A minibinder against an alphaproteobacterial histidine kinase

One aspartate stood out at this site. It sat on a helix of the target, a histidine kinase from Alphaproteobacteria, beside a hydrophobic patch, and our 72-residue starting binder met it with arginine and tyrosine side chains. All structures here were predicted, and every outcome was computed from them rather than measured.

Target sequence: MNDMVLIVEDELFVVLDLEDLVAEEGLGISAHCGTVAATMRTLDRERPQLAILDVRLPDGEVFPAADRLQEMEIPIIFHSGHANESDLRSRYPDAQICAKPSSPSRLRSAMRKAMAGNS

Starting binder: QGYEEIEFDSLAPADQAEVQARVDEFVAENAGEIAVPEEMVYRFSAANGEILYLDVRLTPDGVTVRIFRRVQ

Predicted starting complex, target first:
Amino acid sequence: MNDMVLIVEDELFVVLDLEDLVAEEGLGISAHCGTVAATMRTLDRERPQLAILDVRLPDGEVFPAADRLQEMEIPIIFHSGHANESDLRSRYPDAQICAKPSSPSRLRSAMRKAMAGNS
Amino acid sequence: QGYEEIEFDSLAPADQAEVQARVDEFVAENAGEIAVPEEMVYRFSAANGEILYLDVRLTPDGVTVRIFRRVQ
């Protein structure tokens, strides 16, 4: 539970790549949600240690979930190709932002930085 | 592409059992009316040590199960 990384992404092969990175970094288990609705249901039941969020999902933008994660003080990494970074930084000042495409090295660095801030 | 889809019937019996258990669990958790597609992705270590990926989608039309391995 507390060592779970939440991956919110609707593109399967991106999910698989992210799950590999989480495992390689030793960050525990990962759980996947492909919609905002599924994400909100998961947050009703579980508390992740880290969330990796795409901004655009089939049922809308991820911001209700991101707001909830910020209130829960869960670290956020945005991994998106179409997000306005200025708006994200203003709204979520502690979040890491990885524009798509991001290298595995960039994503690992973001994960490590996010987890260090949780101490 | 970096992933190859493989057939359920090609899995070792222990891996078939693992997959079936996860599919049954996910279906049971979503028993009832499916108004919006639900999806579960599960990464696991197969009996031979290989990493496999299970993708399960629930729609009003039924259940789709796909299994992948990384190829490079």
């Amino acid at each position: 539970m507390n060592d779970m990384v939440l991956i919110v992404e609707d593109e399967l092969f991106v999910v698989l790549d992210l799950e590999d990175l989480v495992a390689e970094e030793g960050l525990g288990i990962s759980a996947h949600c492909g919609t905002v609705a599924a994400t909100m249901r998961t947050l009703d039941r579980e508390r992740p240690q880290l969330a990796i969020l795409d901004v655009r999902l089939p049922d809308g933008e991820v911001f209700p979930a991101a707001d909830r994660l910020q209130e829960m003080e869960i670290p956020i990494i945005f991994h998106s190709g179409h997000a306005n970074e200025s708006d994200l930084r203003s709204r979520y000042p502690d979040a890491q932002i990885c524009a798509k495409p991001s290298s595995p090295s960039r994503l690992r660095s973001a994960m490590r930085k996010a987890m260090a801030g949780n101490s | 592409q970096g992933y190859e889809e493989i057939e359920f019937d090609s899995l070792a019996p222990a891996d078939q059992a693992e997959v079936q258990a996860r599919v049954d669990e996910f279906v049971a958790e979503n028993a009832g009316e499916i108004a919006v597609p639900e999806e579960m992705v599960y990464r696991f270590s197969a009996a031979n040590g290989e990493i496999l990926y299970l993708d399960v989608r629930l729609t009003p039309d039924g259940v789709t199960v796909r299994i992948f391995r990384r190829v490079q």

That aspartate was the target's D20. It formed salt bridges with binder R43 and R70 and a hydrogen bond with binder Y53. The neighbouring patch, target L12, F13, V15 and L16, lay against the binder's strand residues Y3, V41, Y53, D55 and F68. Binder Y3 also hydrogen-bonded to target D17. Each variant was made from the running best, initially this design, and compared with it.

We begin with E38H and E50R, which together were predicted to weaken binding. On the binder's second strand, E38 had formed a salt bridge with target R41, whereas histidine made no stable contact. Position 50 engaged the target in neither form, so the lost bridge was a plausible cause.

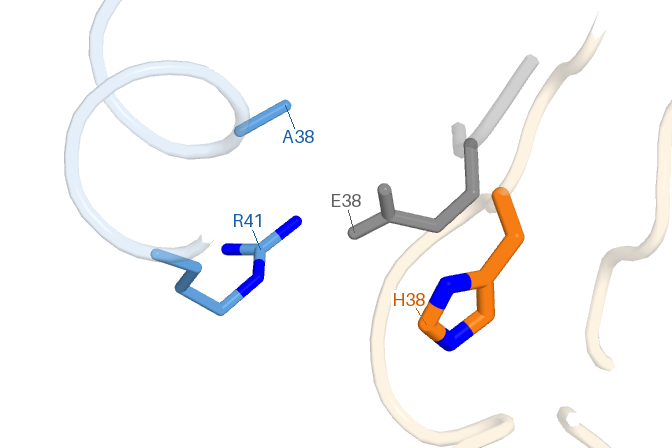
E38H near target A38 and R41, with the old side chain gray, the new one orange and target residues blue. Dashes in these pictures mark polar contacts in a single prediction; a bond that most other predictions lack is treated as absent in the text.

The conservative pair E39D and R70K was expected to reduce affinity. The shorter aspartate only grazed target H32, against which glutamate had rested, while lysine kept the salt bridge to target D20. Preserving charge was apparently insufficient, perhaps because reach mattered too.

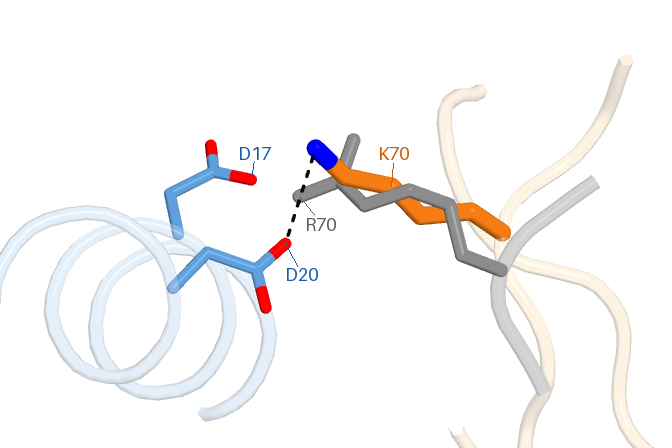
R70K with target D17 and D20.

Combining Y3F, E38W, E39T and V41F was predicted to weaken binding greatly. The changes removed the hydroxyl that could bond to target D17 and the charge facing target R41, and added bulk beside target V15 and H32. The binder could not be placed reliably, so its new contacts were unknown.

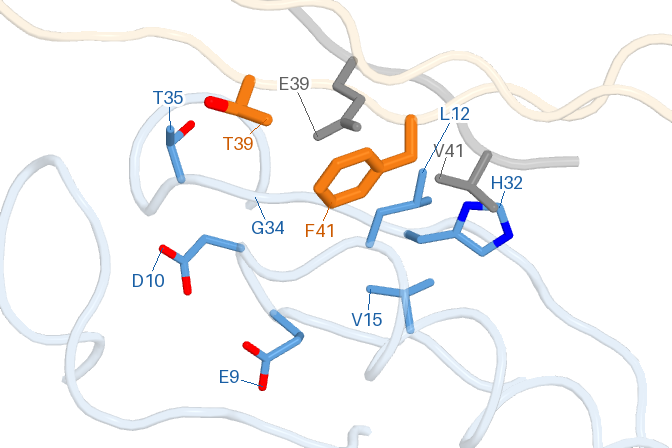
V41F and E39T near target L12, V15, H32 and G34.

A variant carrying Y3R, E29A, E38L and Y42F was expected to reduce affinity sharply. On the first strand, arginine stayed against target F13 and L16 and exchanged tyrosine's hydrogen bonds for salt bridges to D17 and D20. Leucine touched target R41 but could not pair with its charge. The new bridges evidently did not offset the combined cost.

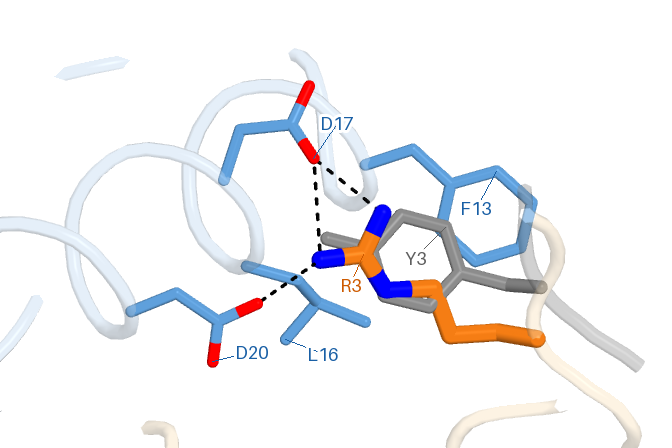
Y3R among target F13, L16, D17 and D20.

Next came E18V, E38H, R43P and G62D, predicted to weaken binding severely. Binder R43 had lain against target E19 and bridged to D20. Proline offered neither that charge nor the backbone amide hydrogen used in strand pairing, so it may have harmed both interface and fold. No dependable complex emerged to show this.

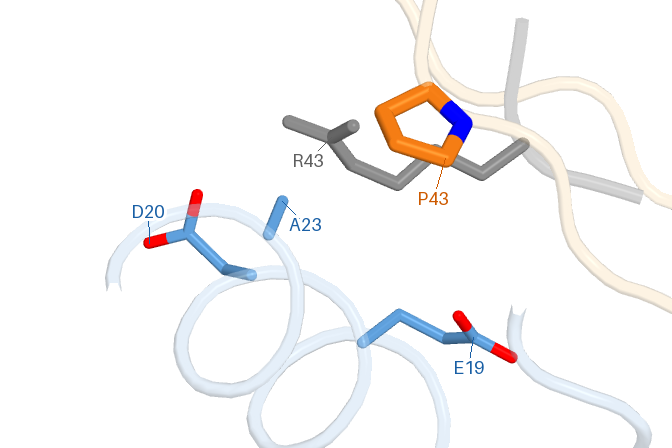
R43P beside target E19, D20 and A23.

With E39P and D55F, binding was again predicted to weaken greatly. The original residues had touched target H32 and L12, respectively, and the variant's placement was uncertain. Proline within the second strand was a reasonable suspect, although it was not tested alone.

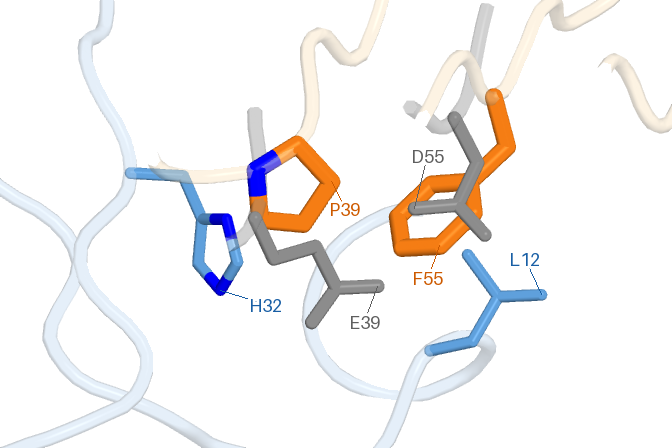
E39P and D55F with target L12 and H32.

The changes E38M, Y53R, R66V and R70K were expected to reduce affinity substantially. On the third strand, binder Y53 had covered target L16 while hydrogen-bonding to D20, a double role that flexible arginine might fill poorly. Without a trustworthy model of the complex, that remained an inference.

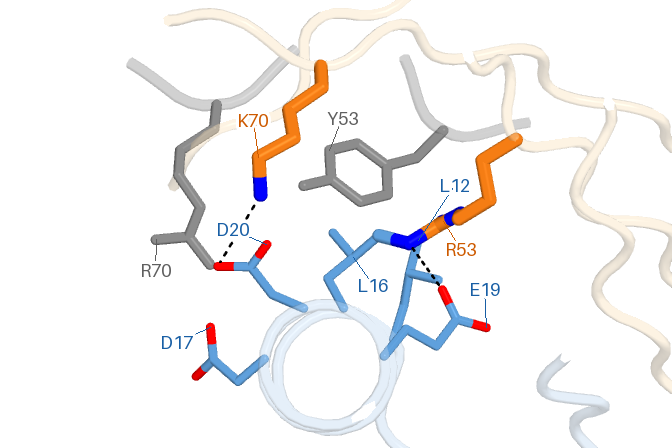
Y53R and R70K near target L16, D17 and D20.

Two prolines, E29P and R43P, were predicted to weaken binding markedly. One entered the binder's helix at a position without stable target contact, and the other again removed a partner of target D20. Either could have disturbed the fold, and the binding arrangement was unresolved.

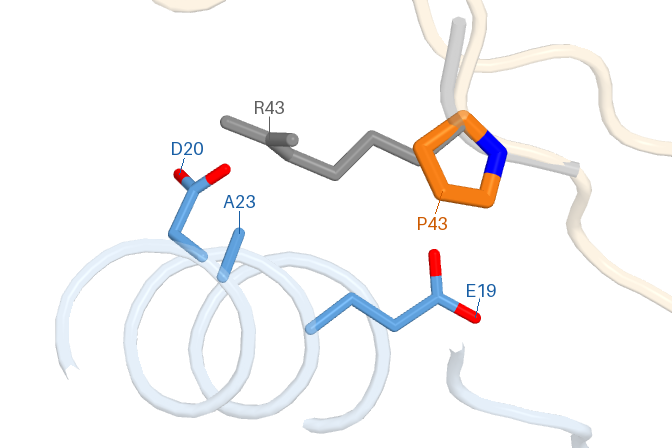
R43P near target E19, D20 and A23, with the variant laid onto the earlier design's pose.

Together, E25Q, E38F, R43P and G62D were expected to reduce affinity greatly. Side chains that had bridged to target R41 and D20 were both gone, and no reliable placement was found. This fitted the earlier variants containing R43P, without isolating it.

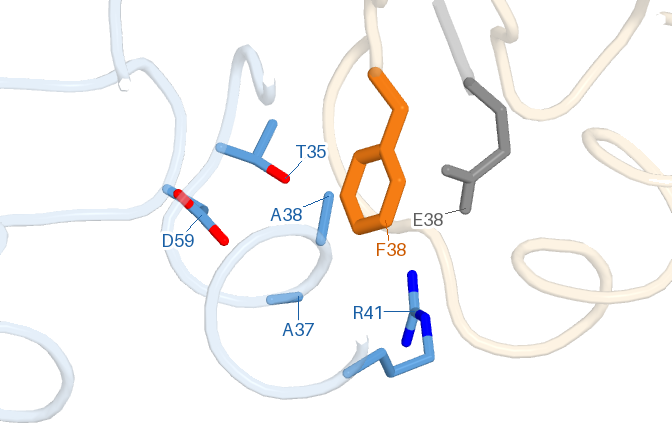
E38F near target A37, A38 and R41.

The set Q1H, Y3F, E7P and D61K was predicted to leave binding about the same, and was not kept. Phenylalanine still rested on target F13, L16 and D17 but lost the hydrogen bonds, while histidine gained contact with target F13. The ring at binder position 3 may have mattered more than its hydroxyl, unless the other changes compensated.

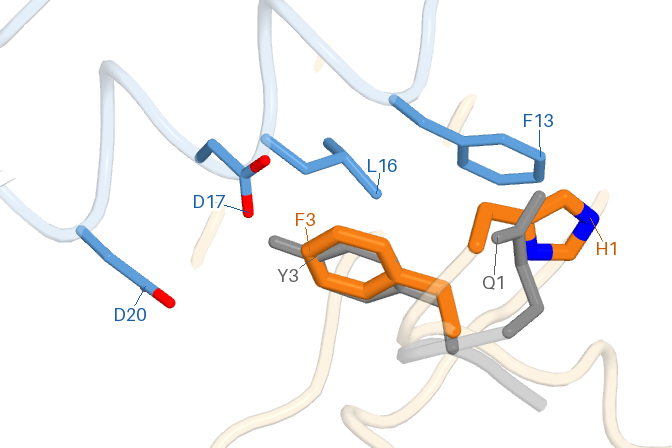
Y3F and Q1H with target F13, L16, D17 and D20.

The pair E25A and D55Y was predicted to strengthen binding, and both entered the running best. On the third strand, tyrosine replaced a charged side chain against target L12, probably a better match for that hydrophobic surface. Binder R43 also gained close contact with target D20. Helix position 25 had no stable target contact, though an indirect contribution was possible.

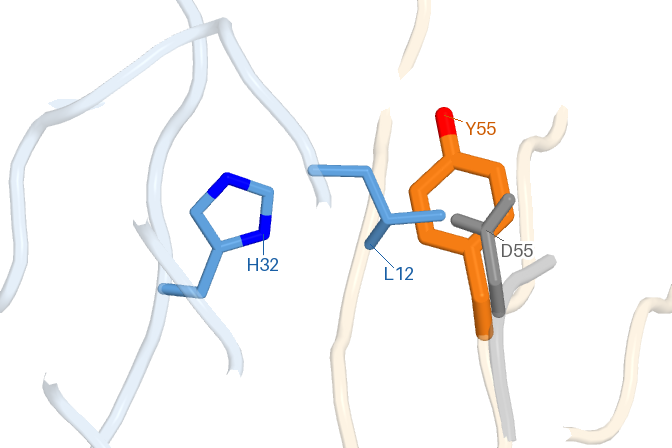
D55Y beside target L12 and H32.

On that background, M40W and E50R were expected to reduce affinity sharply. Methionine had only brushed target H32, and neither new residue engaged the target. Elsewhere, binder V41 lost its contact with target V15, while salt bridges to target R45 and D17 appeared. The interface may have shifted, but the contacts did not readily explain so large an effect.

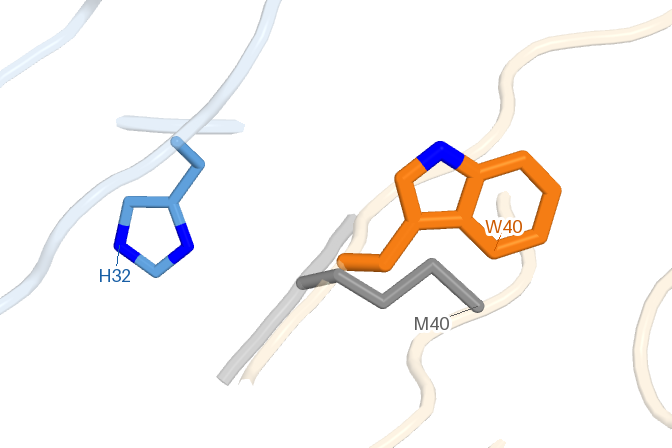
M40W near target H32.

Introducing E18V, E38F, R43P and Y55D was predicted to weaken binding severely. This took the aromatic ring away from target L12, removed partners of target R41 and D20, and put proline in a strand. Any of these could have contributed, and the complex was too uncertain to interpret.

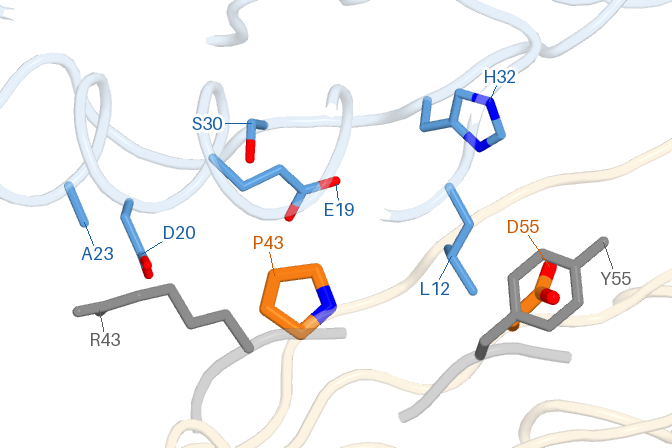
R43P and Y55D near target L12, E19, D20 and H32.

The combination Q1H, E18V, E38H and S45R was expected to enhance affinity, and became the running best. Binder position 1 still only skimmed target D17, and the other new residues made no stable contact. Target R41 lost its salt bridge but now lay against the binder's loop residue V36. That may have compensated, though the gain was not clearly explained. E38H had also appeared in unfavorable variants, so the accompanying changes seemed to matter.

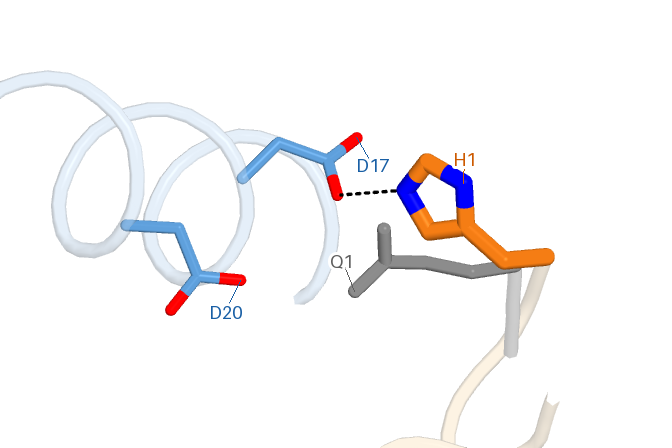
Q1H with target D17 and D20.

Then E33D and A46G were predicted to strengthen binding, and both were carried forward. The loop aspartate lightly touched target R41 and R45, while the strand glycine had no stable contact. More tellingly, binder V36 settled against target A37 and A38 and gained a backbone hydrogen bond to R41. The benefit probably came from a better-seated loop.

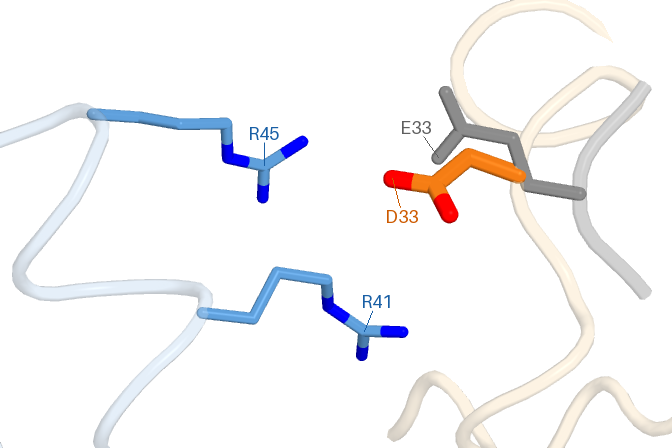
E33D near target R41 and R45.

Making Y3K and R43Y was expected to reduce affinity greatly. Lysine bridged to target D17 and D20 but gave up F13, while the new tyrosine kept arginine's packing without its bridge to D20. Hydrogen bonds from binder V36, P37 and H38 to target R41, present in the running best, also vanished. Ring and charge apparently could not trade places.

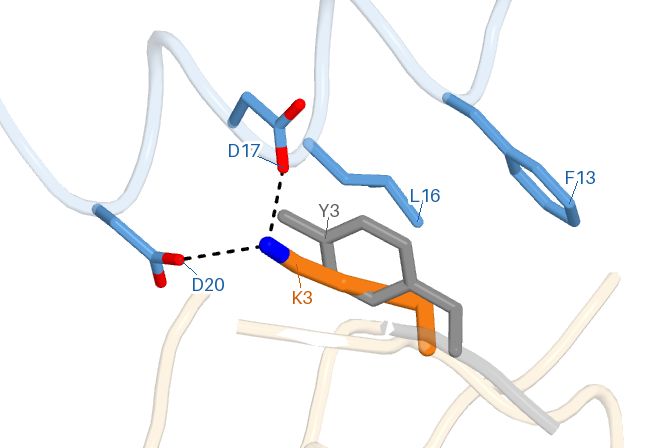
Y3K among target F13, L16, D17 and D20.

Binding was predicted to weaken with D33S and F68M. On the fourth strand, methionine retained target L12 and L16 but lost F13, the phenylalanine's aromatic partner. Serine made no stable contact, and binder V36 lost its recently gained contacts, suggesting that D33 had helped position the loop.

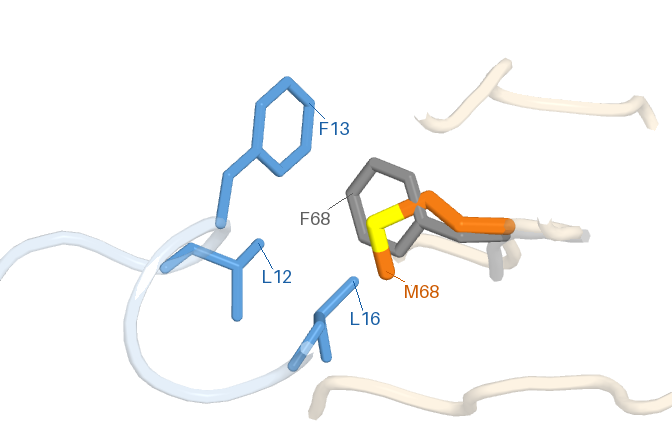
F68M beside target L12, F13 and L16.

A variant with R43M, Y53F, F68R and R70D was expected to reduce affinity drastically. It stripped target D20 of its salt bridges and tyrosine hydrogen bond, introduced a like charge nearby, and put arginine where a ring had met the hydrophobic patch. These were likely mismatches, though no convincing complex was obtained.

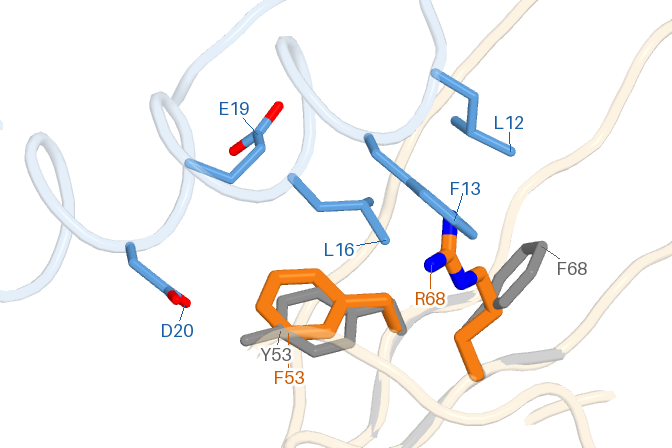
F68R and Y53F near target L12, F13, L16 and D20, with the variant laid onto the earlier design's pose.

The changes Y53V and R70Y were predicted to weaken binding greatly. Valine lacked the reach and hydroxyl with which binder Y53 had met target L16 and D20, and tyrosine could not replace binder R70's salt bridges to target D20 and E24. Placement was again uncertain, so this explanation rested on the old contacts.

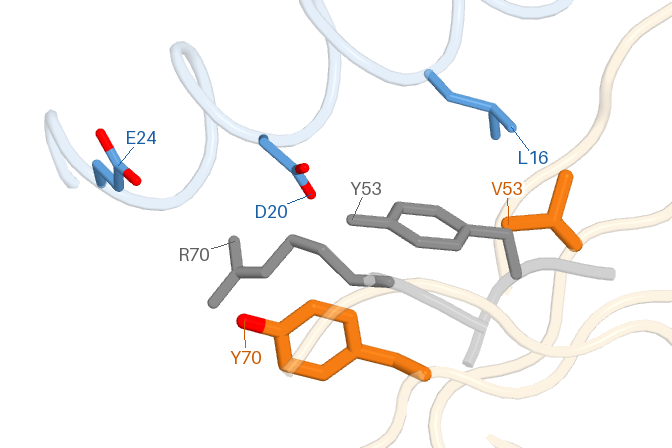
Y53V and R70Y with target L16, D20 and E24.

The best design overall carried Q1H, E18V, E25A, E33D, E38H, S45R, A46G and D55Y. Its interface was confidently modelled, and it was predicted to bind far more strongly than the start.

Final binder: HGYEEIEFDSLAPADQAVVQARVDAFVAENAGDIAVPHEMVYRFRGANGEILYLYVRLTPDGVTVRIFRRVQ

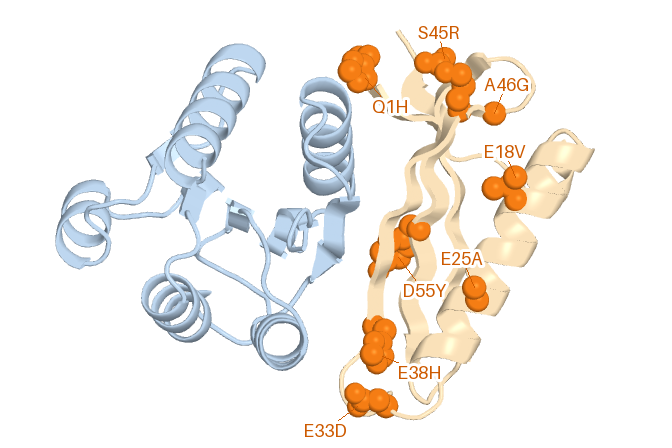
The whole final complex, with the target pale blue, the binder pale orange and side chains that differ from the start as orange spheres.

So what did this target want? The predictions favored aromatic rings at binder positions 3, 55 and 68 over target L12, F13 and L16, with valine retained at position 41 against V15. Around target D20, they favored keeping binder R43 and R70 for charge, and Y53 for both packing and a hydrogen bond. They also favored a binder loop with aspartate at 33, V36 against target A37 and A38, and backbone hydrogen bonds to target R41, where a salt bridge from position 38 appeared dispensable.

The predictions went against variants with proline in the second strand, charges in place of the interface rings, or no arginine at position 43 or 70, and extra salt bridges were no guarantee of improvement. Because changes always came in groups, these preferences were inferred from patterns across variants.